# Interface edits in a minibinder against the Cryptosporidium divalent cation tolerance protein

The target is the divalent cation tolerance protein from Cryptosporidium.

Target sequence: MADKVDEFDAILVYVTTSSQSEALLIAKTLVEQNLCACVNIIPEIRSIYSYDGKINDNIEVMLVIKSTQDLFPALEKNILELHSYEVPEIIATKIDFGHSKFINWIRETVKKE

Starting binder, the first template: QSESESDTEFMKERLQLILETFAENMKKQKNEGRRGLSPERQKKLLRRQLRVLKRLARRRRKRRLQQQQ

The two are predicted to dock like this:
């Protein structure tokens, strides 16, 4: 009951892409569909990870997406339609603390049609 | 800017991003397996992205017509 707010809780969603153009494509598509309020794009990250028994070292692009918890399934579906990776990084966390006017802006922005 | 010109600019911008993504993926094809899409998978992705673009264009037109009510 008090946790009904959890459905509309603001979240951060992190997505990596292989290029700036893919990041822009995803970001603009999500915002235009009101699936998120904002996407920050970090144009260069260095990703070190183990895959198939090998250490990889690649330059990637990071998207930081502001949305609400109830929209995550739609976000994931739309990102998967555009993303070039076979298994893309799409992970989310709740925003536990934030400036209330900014948090409210996120919630109100994603309600628009 | 006219409604037709705005939709045209939207289509041009998004198509450019899709084509740039395709070109970048082709250049990075020899990278590690997480990003190593075969030519066939890259064409499949391109077709999927174009379908999304078409869907977005239709949604923009619908929203615009509703706002004119």
């Amino acid at each position: 009951m008090a946790d009904k707010v959890d459905e509309f809780d603001a979240i951060l969603v992190y997505v990596t892409t292989s290029s700036q153009s893919e990041a822009l494509l995803i970001a603009k598509t999500l915002v235009e569909q009101n699936l998120c309020a904002c996407v920050n794009i970090i144009p260069e990250i260095r990703s070190i990870y183990s895959y198939d028994g090998k250490i990889n070292d690649n330059i990637e692009v990071m998207l930081v997406i502001k949305s609400t918890q109830d929209l995550f399934p739609a976000l994931e579906k739309n990102i998967l339609e555009l993303h070039s990776y076979e298994v893309p990084e799409i992970i989310a966390t709740k925003i536990d603390f934030g400036h209330s006017k900014f948090i409210n802006w996120i919630r109100e922005t994603v309600k628009k049609e | 800017q006219s409604e037709s010109e705005s939709d045209t600019e939207f289509m041009k911008e998004r198509l450019q991003l899709i084509l740039e993504t395709f070109a970048e993926n082709m250049k990075k094809q020899k990278n590690e397996g997480r990003r190593g899409l075969s030519p066939e998978r890259q064409k499949k992705l391109l077709r999927r992205q174009l379908r999304v673009l078409k869907r977005l264009a239709r949604r923009r037109r619908k929203r615009r017509l509703q706002q004119q009510q």

All structures and binding outcomes described here come from computation, and none has been measured.

## Leu17His + Glu24Gln

In the binder's first helix, Leu17 rests against target Ser21, Leu24 and Leu25, and Glu24 against target Ser19. The variant is predicted to bind far worse, and the template stands. No reliable complex emerges, so new contacts cannot be assigned. Polar histidine probably suits the leucine patch poorly, although the two edits are not separated.

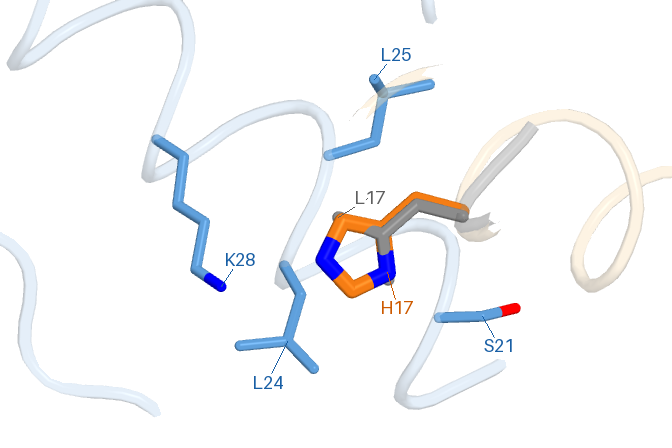
Leu17His beside target Ser21, Leu24 and Leu25, with the old side chain gray, the new one orange and target residues blue. Only one of the repeated predictions is pictured each time, with dashes for its possible hydrogen bonds; the discussion ignores those that don't recur across predictions.

## Arg34Leu + Arg59Glu

Arg34, in the binder's loop, lies against target Tyr49 and Tyr85 and forms a salt bridge with Glu60. Arg59, in its second helix, grazes target Gln33. Predicted binding is about the same, and neither edit is kept. Leu34 contacts target Val87 and makes backbone hydrogen bonds with Glu86 and Val87. Binder Arg35 takes over target Tyr49 and Glu60, which may compensate for the missing arginine.

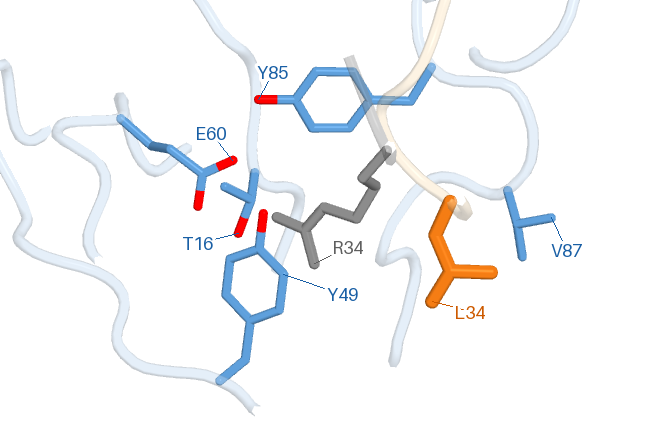
Arg34Leu with target Tyr49, Glu60, Tyr85 and Val87.

## Glu32Lys + Arg34Phe

Both edits fall in the binder's loop, where Glu32 brushes target Asn58 and Arg34 engages target Tyr49, Glu60 and Tyr85. The variant is predicted to bind much like the template, which stays. Phe34 settles against target Tyr49, Tyr51 and Val87, while Lys32 has no lasting partner. Binder Arg35 again pairs with target Glu60, suggesting an even exchange of contacts.

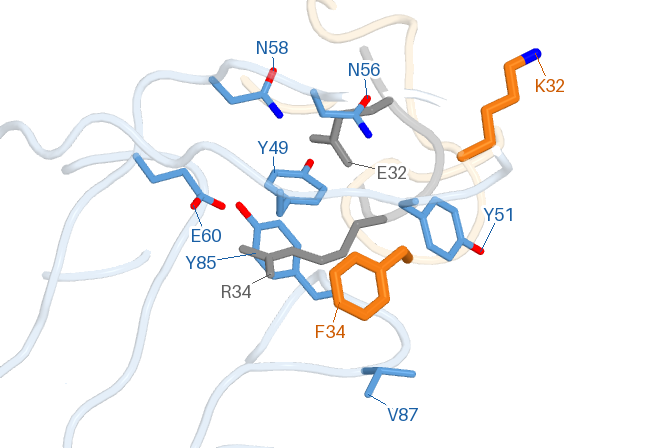
Arg34Phe and Glu32Lys with target Tyr49, Tyr51, Asn58 and Val87.

## Glu20Ala + Arg34Pro

Binder Glu20, in the first helix, only skims target Ser21, while Arg34 contacts target Tyr49, Glu60 and Tyr85. This variant is predicted to bind better and becomes the template. Pro34 lies against target Tyr51 and Val87, with backbone hydrogen bonds to Glu86 and Val87, and binder Arg35 moves onto target Tyr49 and Glu60. Leucine makes the same backbone bonds without a gain, so proline may help by stiffening the loop. Ala20 remains marginal, but removing its predecessor's charge could also contribute.

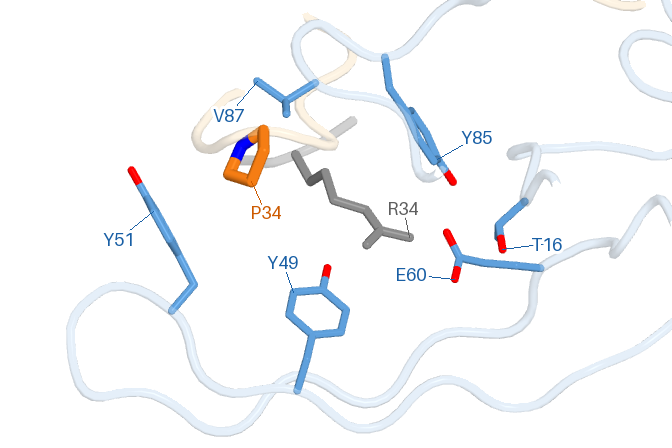
Arg34Pro with target Tyr49, Tyr51, Glu60 and Val87.

## Arg35Phe + Leu45Gln + Val52Arg

Binder Arg35 contacts target Tyr49 and Tyr85 and pairs with Glu60 and Glu89. In the second helix, Leu45 meets target Leu82, His83 and Ser84, and Val52 meets target Glu81 and Leu82. Predicted binding is far worse, and the edits are dropped. Gln45 bonds to the target backbone and Arg52 pairs with target Glu81, but Phe35 makes only glancing contact, and binder Pro34 loses its bond to target Glu86. Removing the positive charge beside the target glutamates is a plausible cause, as is losing two hydrophobic helix residues.

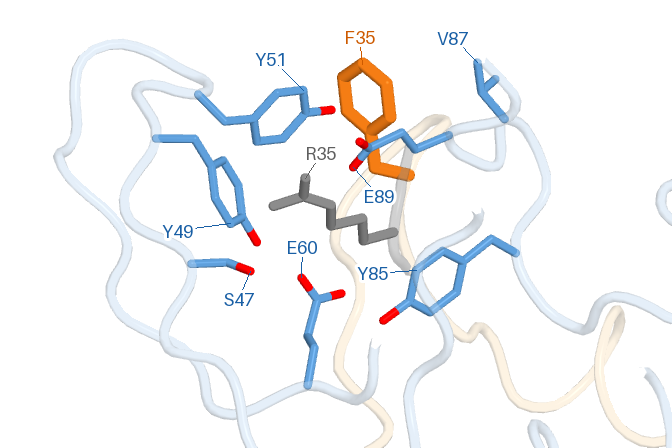
Arg35Phe with target Tyr49, Glu60, Tyr85 and Glu89.

## Thr21Ser + Glu24Asn + Gln49Arg

Binder Thr21 hydrogen-bonds to target Ser21 and Glu22, and binder Glu24 touches target Ser19. Gln49, in the second helix, contacts target Leu25 and Leu82. The prediction is essentially unchanged, as is the template. Arg49 keeps the leucine contacts and adds a salt bridge to target Glu22, Asn24 still meets target Ser19, and the new serine loses some of threonine's hydrogen bonding. Gains and losses may cancel, or each may be small.

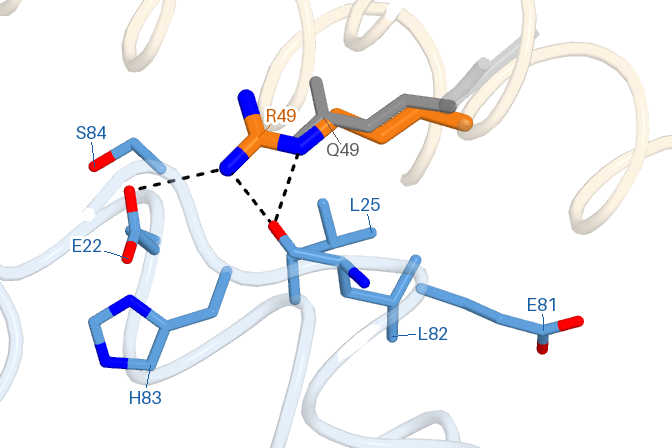
Gln49Arg with target Glu22, Leu25 and Leu82.

## Glu32Leu + Arg48Ile

Binder Glu32 sits near the like-charged target Asp52. Arg48, in the second helix, lies along target Glu81 and bonds to its backbone. The variant is predicted to bind worse and is set aside. Leu32 brushes target Tyr51, and Ile48 touches target Glu81 without the hydrogen bond. Hydrophobic side chains may gain little at these sites, but the contacts give no clear cause.

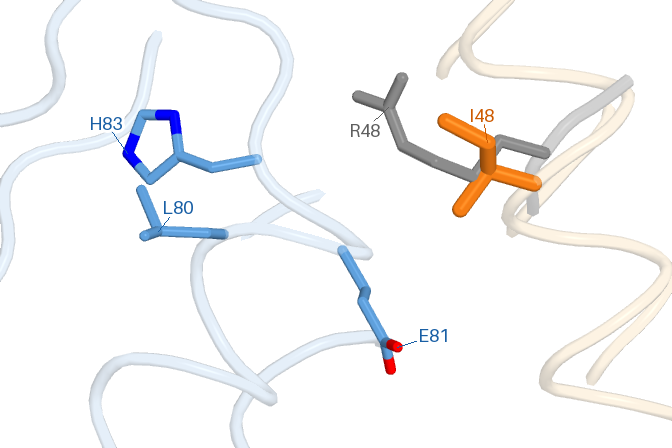
Arg48Ile with target Leu80, Glu81 and His83.

## Arg48Val + Arg59Tyr

Binder Arg48 hydrogen-bonds to the backbone of target Glu81, and binder Arg59 to target Gln33. Replacing both leaves predicted binding about level, so the template is retained. Val48 and Tyr59 touch the same partners without those bonds, which suggests that neither bond is essential.

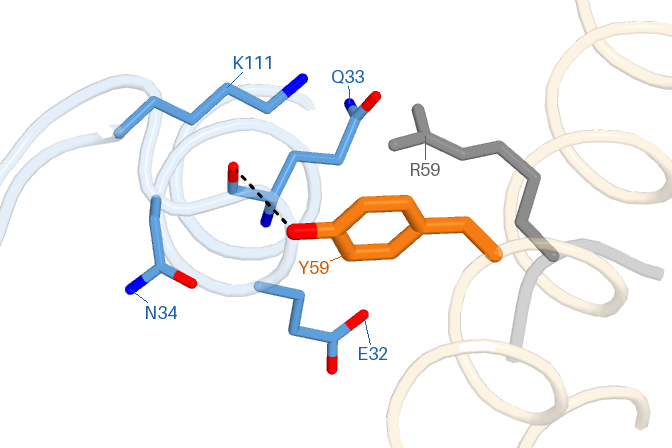
Arg59Tyr with target Glu32, Gln33 and Asn34.

## Glu24Arg + Lys30Gln + Arg55Gln

On the binder, Glu24 touches target Ser19, loop residue Lys30 has no stable partner, and second-helix Arg55 pairs with target Glu81. The combination is predicted to bind worse and is not kept. Arg24 bonds to the backbone of target Ser18 as binder Lys28 loses that bond. Gln30 makes only faint contacts, and Gln55 disengages. The lost Glu81 salt bridge is a likely cost, though it is not tested alone.

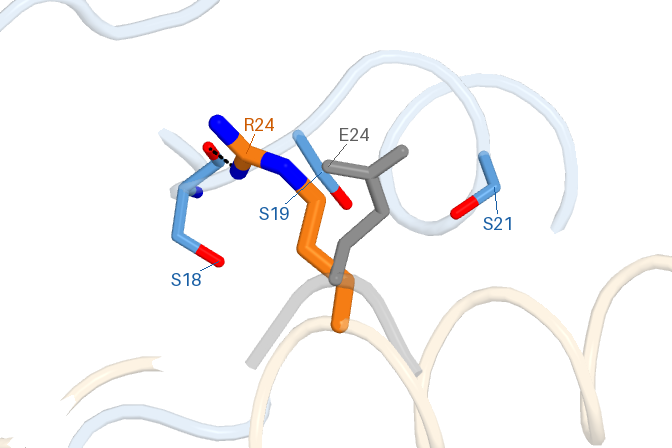
Glu24Arg with target Ser18, Ser19 and Ser21.

## Thr21Ser + Arg35Lys

Binder Thr21 bonds to target Ser21 and Glu22, while Arg35 sits among target Tyr49, Glu60, Tyr85 and Glu89. Predicted binding hardly moves, and the template stays. The serine hydrogen-bonds to target Glu22, and Lys35 reproduces arginine's packing and salt bridges. A long, positively charged side chain appears sufficient at position 35.

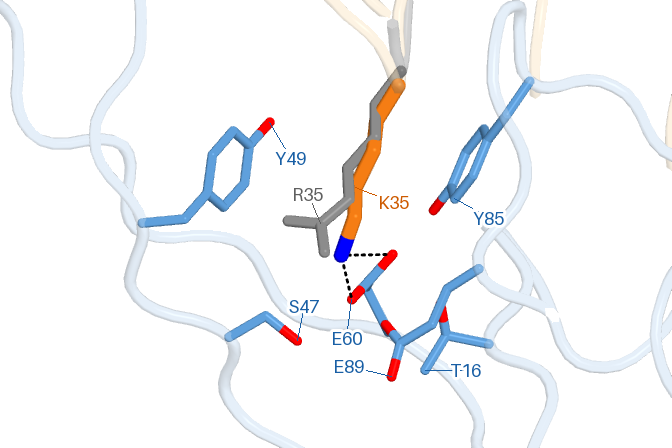
Arg35Lys with target Tyr49, Glu60, Tyr85 and Glu89.

## Asn25Leu + Arg60Lys

Asn25, in the binder's first helix, hydrogen-bonds to target Ser18, and Arg60, in its second, pairs with target Glu32. This variant is predicted to bind worse and is discarded. Leu25 leans on target Ser84 instead, and Lys60 scarcely reaches target Glu32. Either lost polar contact could matter. Lysine preserves charge but may lack the reach needed here.

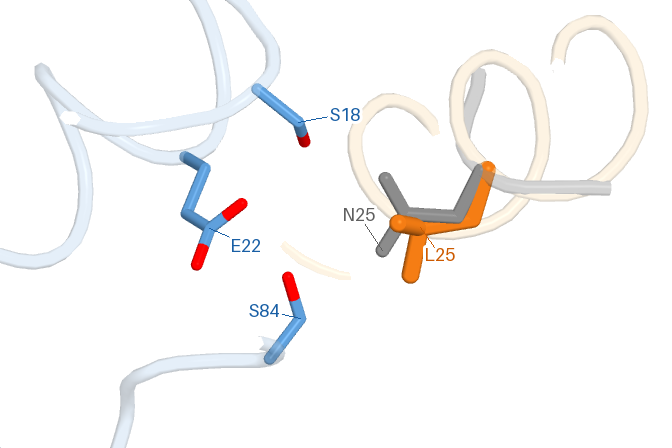
Asn25Leu with target Ser18, Glu22 and Ser84.

## Arg35Lys + Arg41Ala

Binder Arg35 pairs with target Glu60 and Glu89. Arg41, in the second helix, pairs with target Glu86 and bonds to the backbone of target Ser84 and Tyr85. The prediction is for worse binding, leaving the template in place. Lys35 holds target Glu60 but not Glu89, and Ala41 makes no lasting contact. Since Lys35 is tolerated alongside Thr21Ser, the loss of Arg41 is the likelier cause.

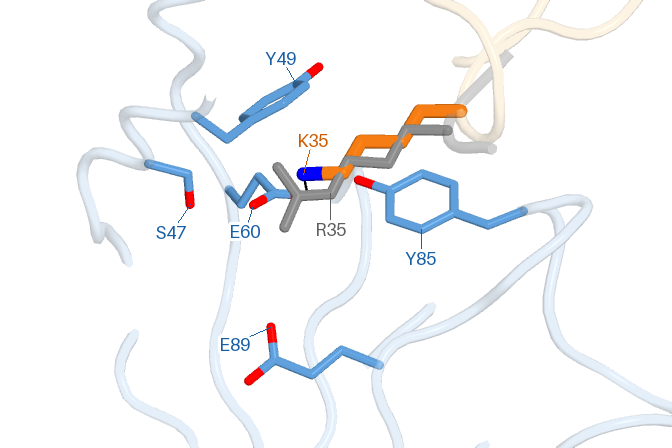
Arg35Lys with target Ser47, Tyr49, Glu60, Tyr85 and Glu89.

## Ser4Glu + Arg14Met + Arg35Lys

In the binder's first helix, Ser4 has no regular partner and Arg14 lies against target Lys28. Binder Arg35 contacts target Tyr49, Glu60, Tyr85 and Glu89. The variant is predicted to bind better, and all three edits enter the template. Met14 spans target Lys28 and Thr29, Glu4 stays free, and Lys35 keeps arginine's partners except target Glu89. Methionine plausibly helps by adding nonpolar contact and removing a positive charge beside target Lys28, but no variant isolates it.

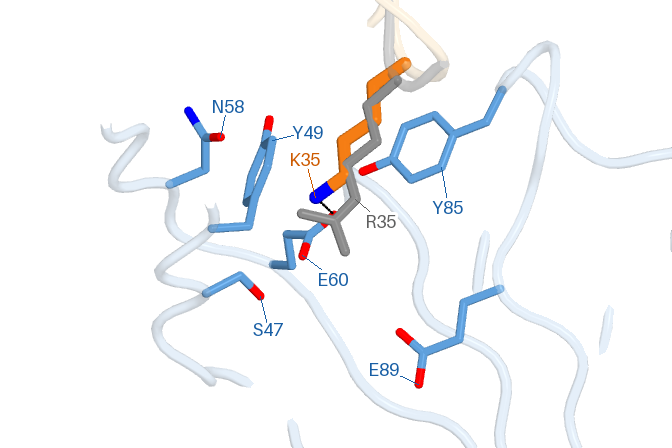
Arg35Lys with target Tyr49, Asn58, Glu60 and Tyr85.

## Lys35Tyr + Arg60Tyr

Binder Lys35 pairs with target Glu60 beside Tyr49 and Tyr85, and binder Arg60 pairs with target Glu32. With both replaced, predicted binding is far worse, and the template is unchanged. Tyr60 hydrogen-bonds to target Glu32, but Tyr35 has no stable contact, and binder Pro34 loses its backbone bonds to target Glu86 and Val87. As with Phe35, an aromatic ring in place of the charge seems to unseat the loop.

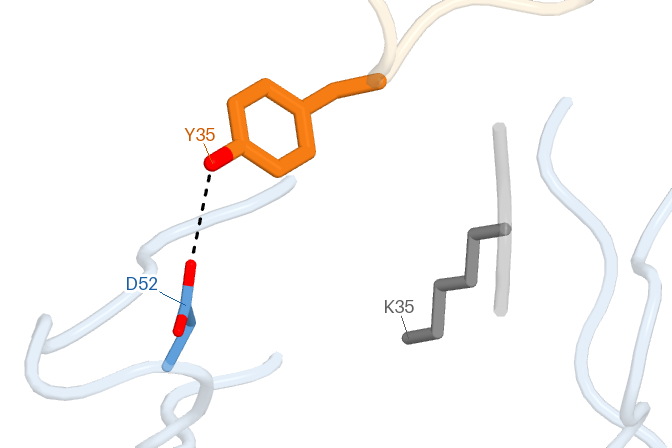
Lys35Tyr, with the old binder overlaid on the new pose and target Asp52 drawn.

## Leu56Phe + Arg63Leu

Late in the binder's second helix, Leu56 rests on target Thr29 and Gln33, and Arg63 pairs with target Glu32. The variant is predicted to bind worse and is not carried forward. Phe56 keeps the same neighbors, while Leu63 loses contact. The missing salt bridge may explain the result, or the larger ring may disturb binder Arg59 and Arg60, which both lose packing.

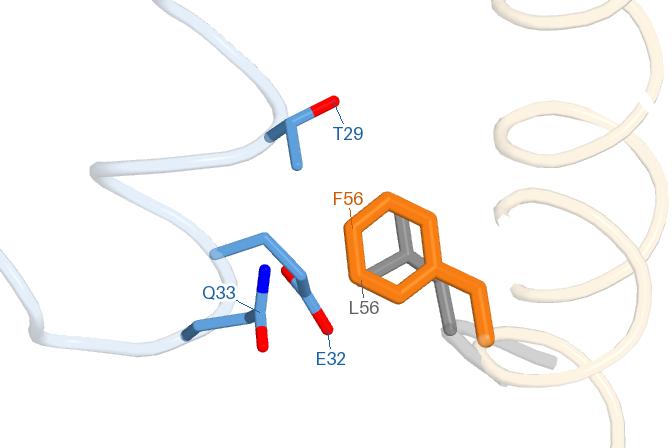
Leu56Phe with target Thr29, Glu32 and Gln33.

## Leu37Phe + Arg59Asn

Leu37, in the binder's loop, touches target Ser84, and Arg59 contacts target Glu32, Gln33 and Asn34. Binding is predicted to be about equal, so the template remains. Phe37 only grazes target Ser84, and Asn59 has no persistent partner. The original contacts therefore seem to add little, in line with the other edits at position 59.

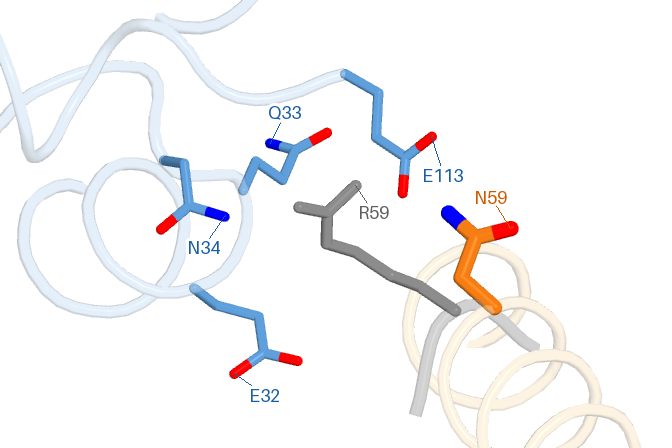
Arg59Asn with target Glu32, Gln33 and Asn34.

## Thr21Ser + Arg48Asn

Binder Thr21 hydrogen-bonds to target Ser21 and Glu22, and binder Arg48 to the backbone of target Glu81. This variant is predicted to bind better and becomes the template. The serine simply rests against target Glu22, and Asn48 hardly meets target Glu81. Elsewhere, binder Gly36 gains a backbone bond with target Glu86, and binder Leu45 regains target His83. The edited residues' own contacts do not explain the gain, which may reflect better seating of the loop. Earlier variants containing Thr21Ser are neutral, so the effect may depend on Asn48 or on the newer template.

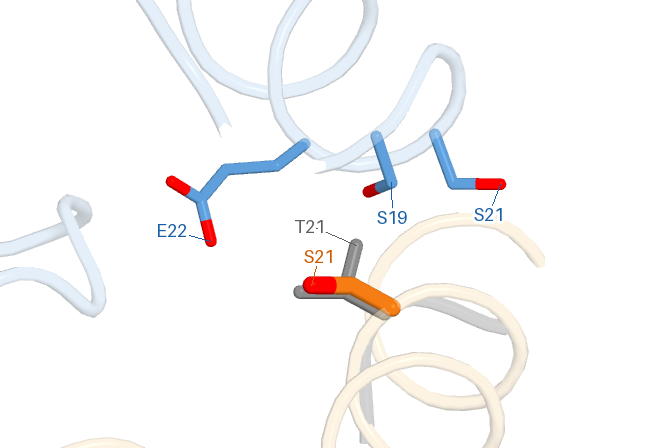
Thr21Ser with target Ser19, Ser21 and Glu22.

## Ser4Glu + Arg14Met + Glu20Ala + Thr21Ser + Arg34Pro + Arg35Lys + Arg48Asn

The best design overall carries these edits and is predicted to bind far better than the starting binder, with a confidently modelled interface.

Final sequence: QSEEESDTEFMKEMLQLILASFAENMKKQKNEGPKGLSPERQKKLLRNQLRVLKRLARRRRKRRLQQQQ

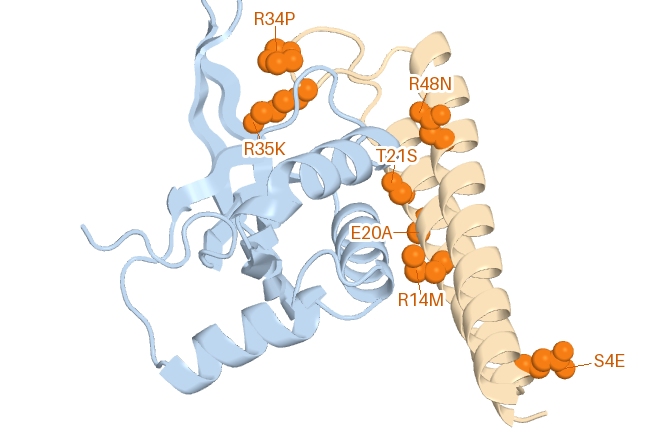
The final complex, with the target pale blue, the binder pale orange and side chains that differ from the start as orange spheres.

The predictions favor a binder loop whose backbone pairs with target Glu86 and Val87. Proline at binder position 34 suits this arrangement, together with lysine or arginine at 35 to meet target Glu60 beside Tyr49 and Tyr85.

On the helices, the favored designs keep nonpolar side chains: Met14, Leu17 and Ile18 on the surface around target Leu25 and Lys28, and Leu45 and Val52 around target Leu82. They also keep arginines at binder positions 41, facing target Glu86, 55, facing target Glu81, and 60 and 63, facing target Glu32. Binder position 21 accepts serine or threonine, 48 need not be arginine, and 59 tolerates varied chemistry.

Because every variant combines edits, these assignments remain inferences. The predictions weigh most heavily against an aromatic residue at binder position 35 and against variants with polar replacements at 17, 45 and 52. They also disfavor giving up the salt bridges to target Glu32, Glu81 and Glu86.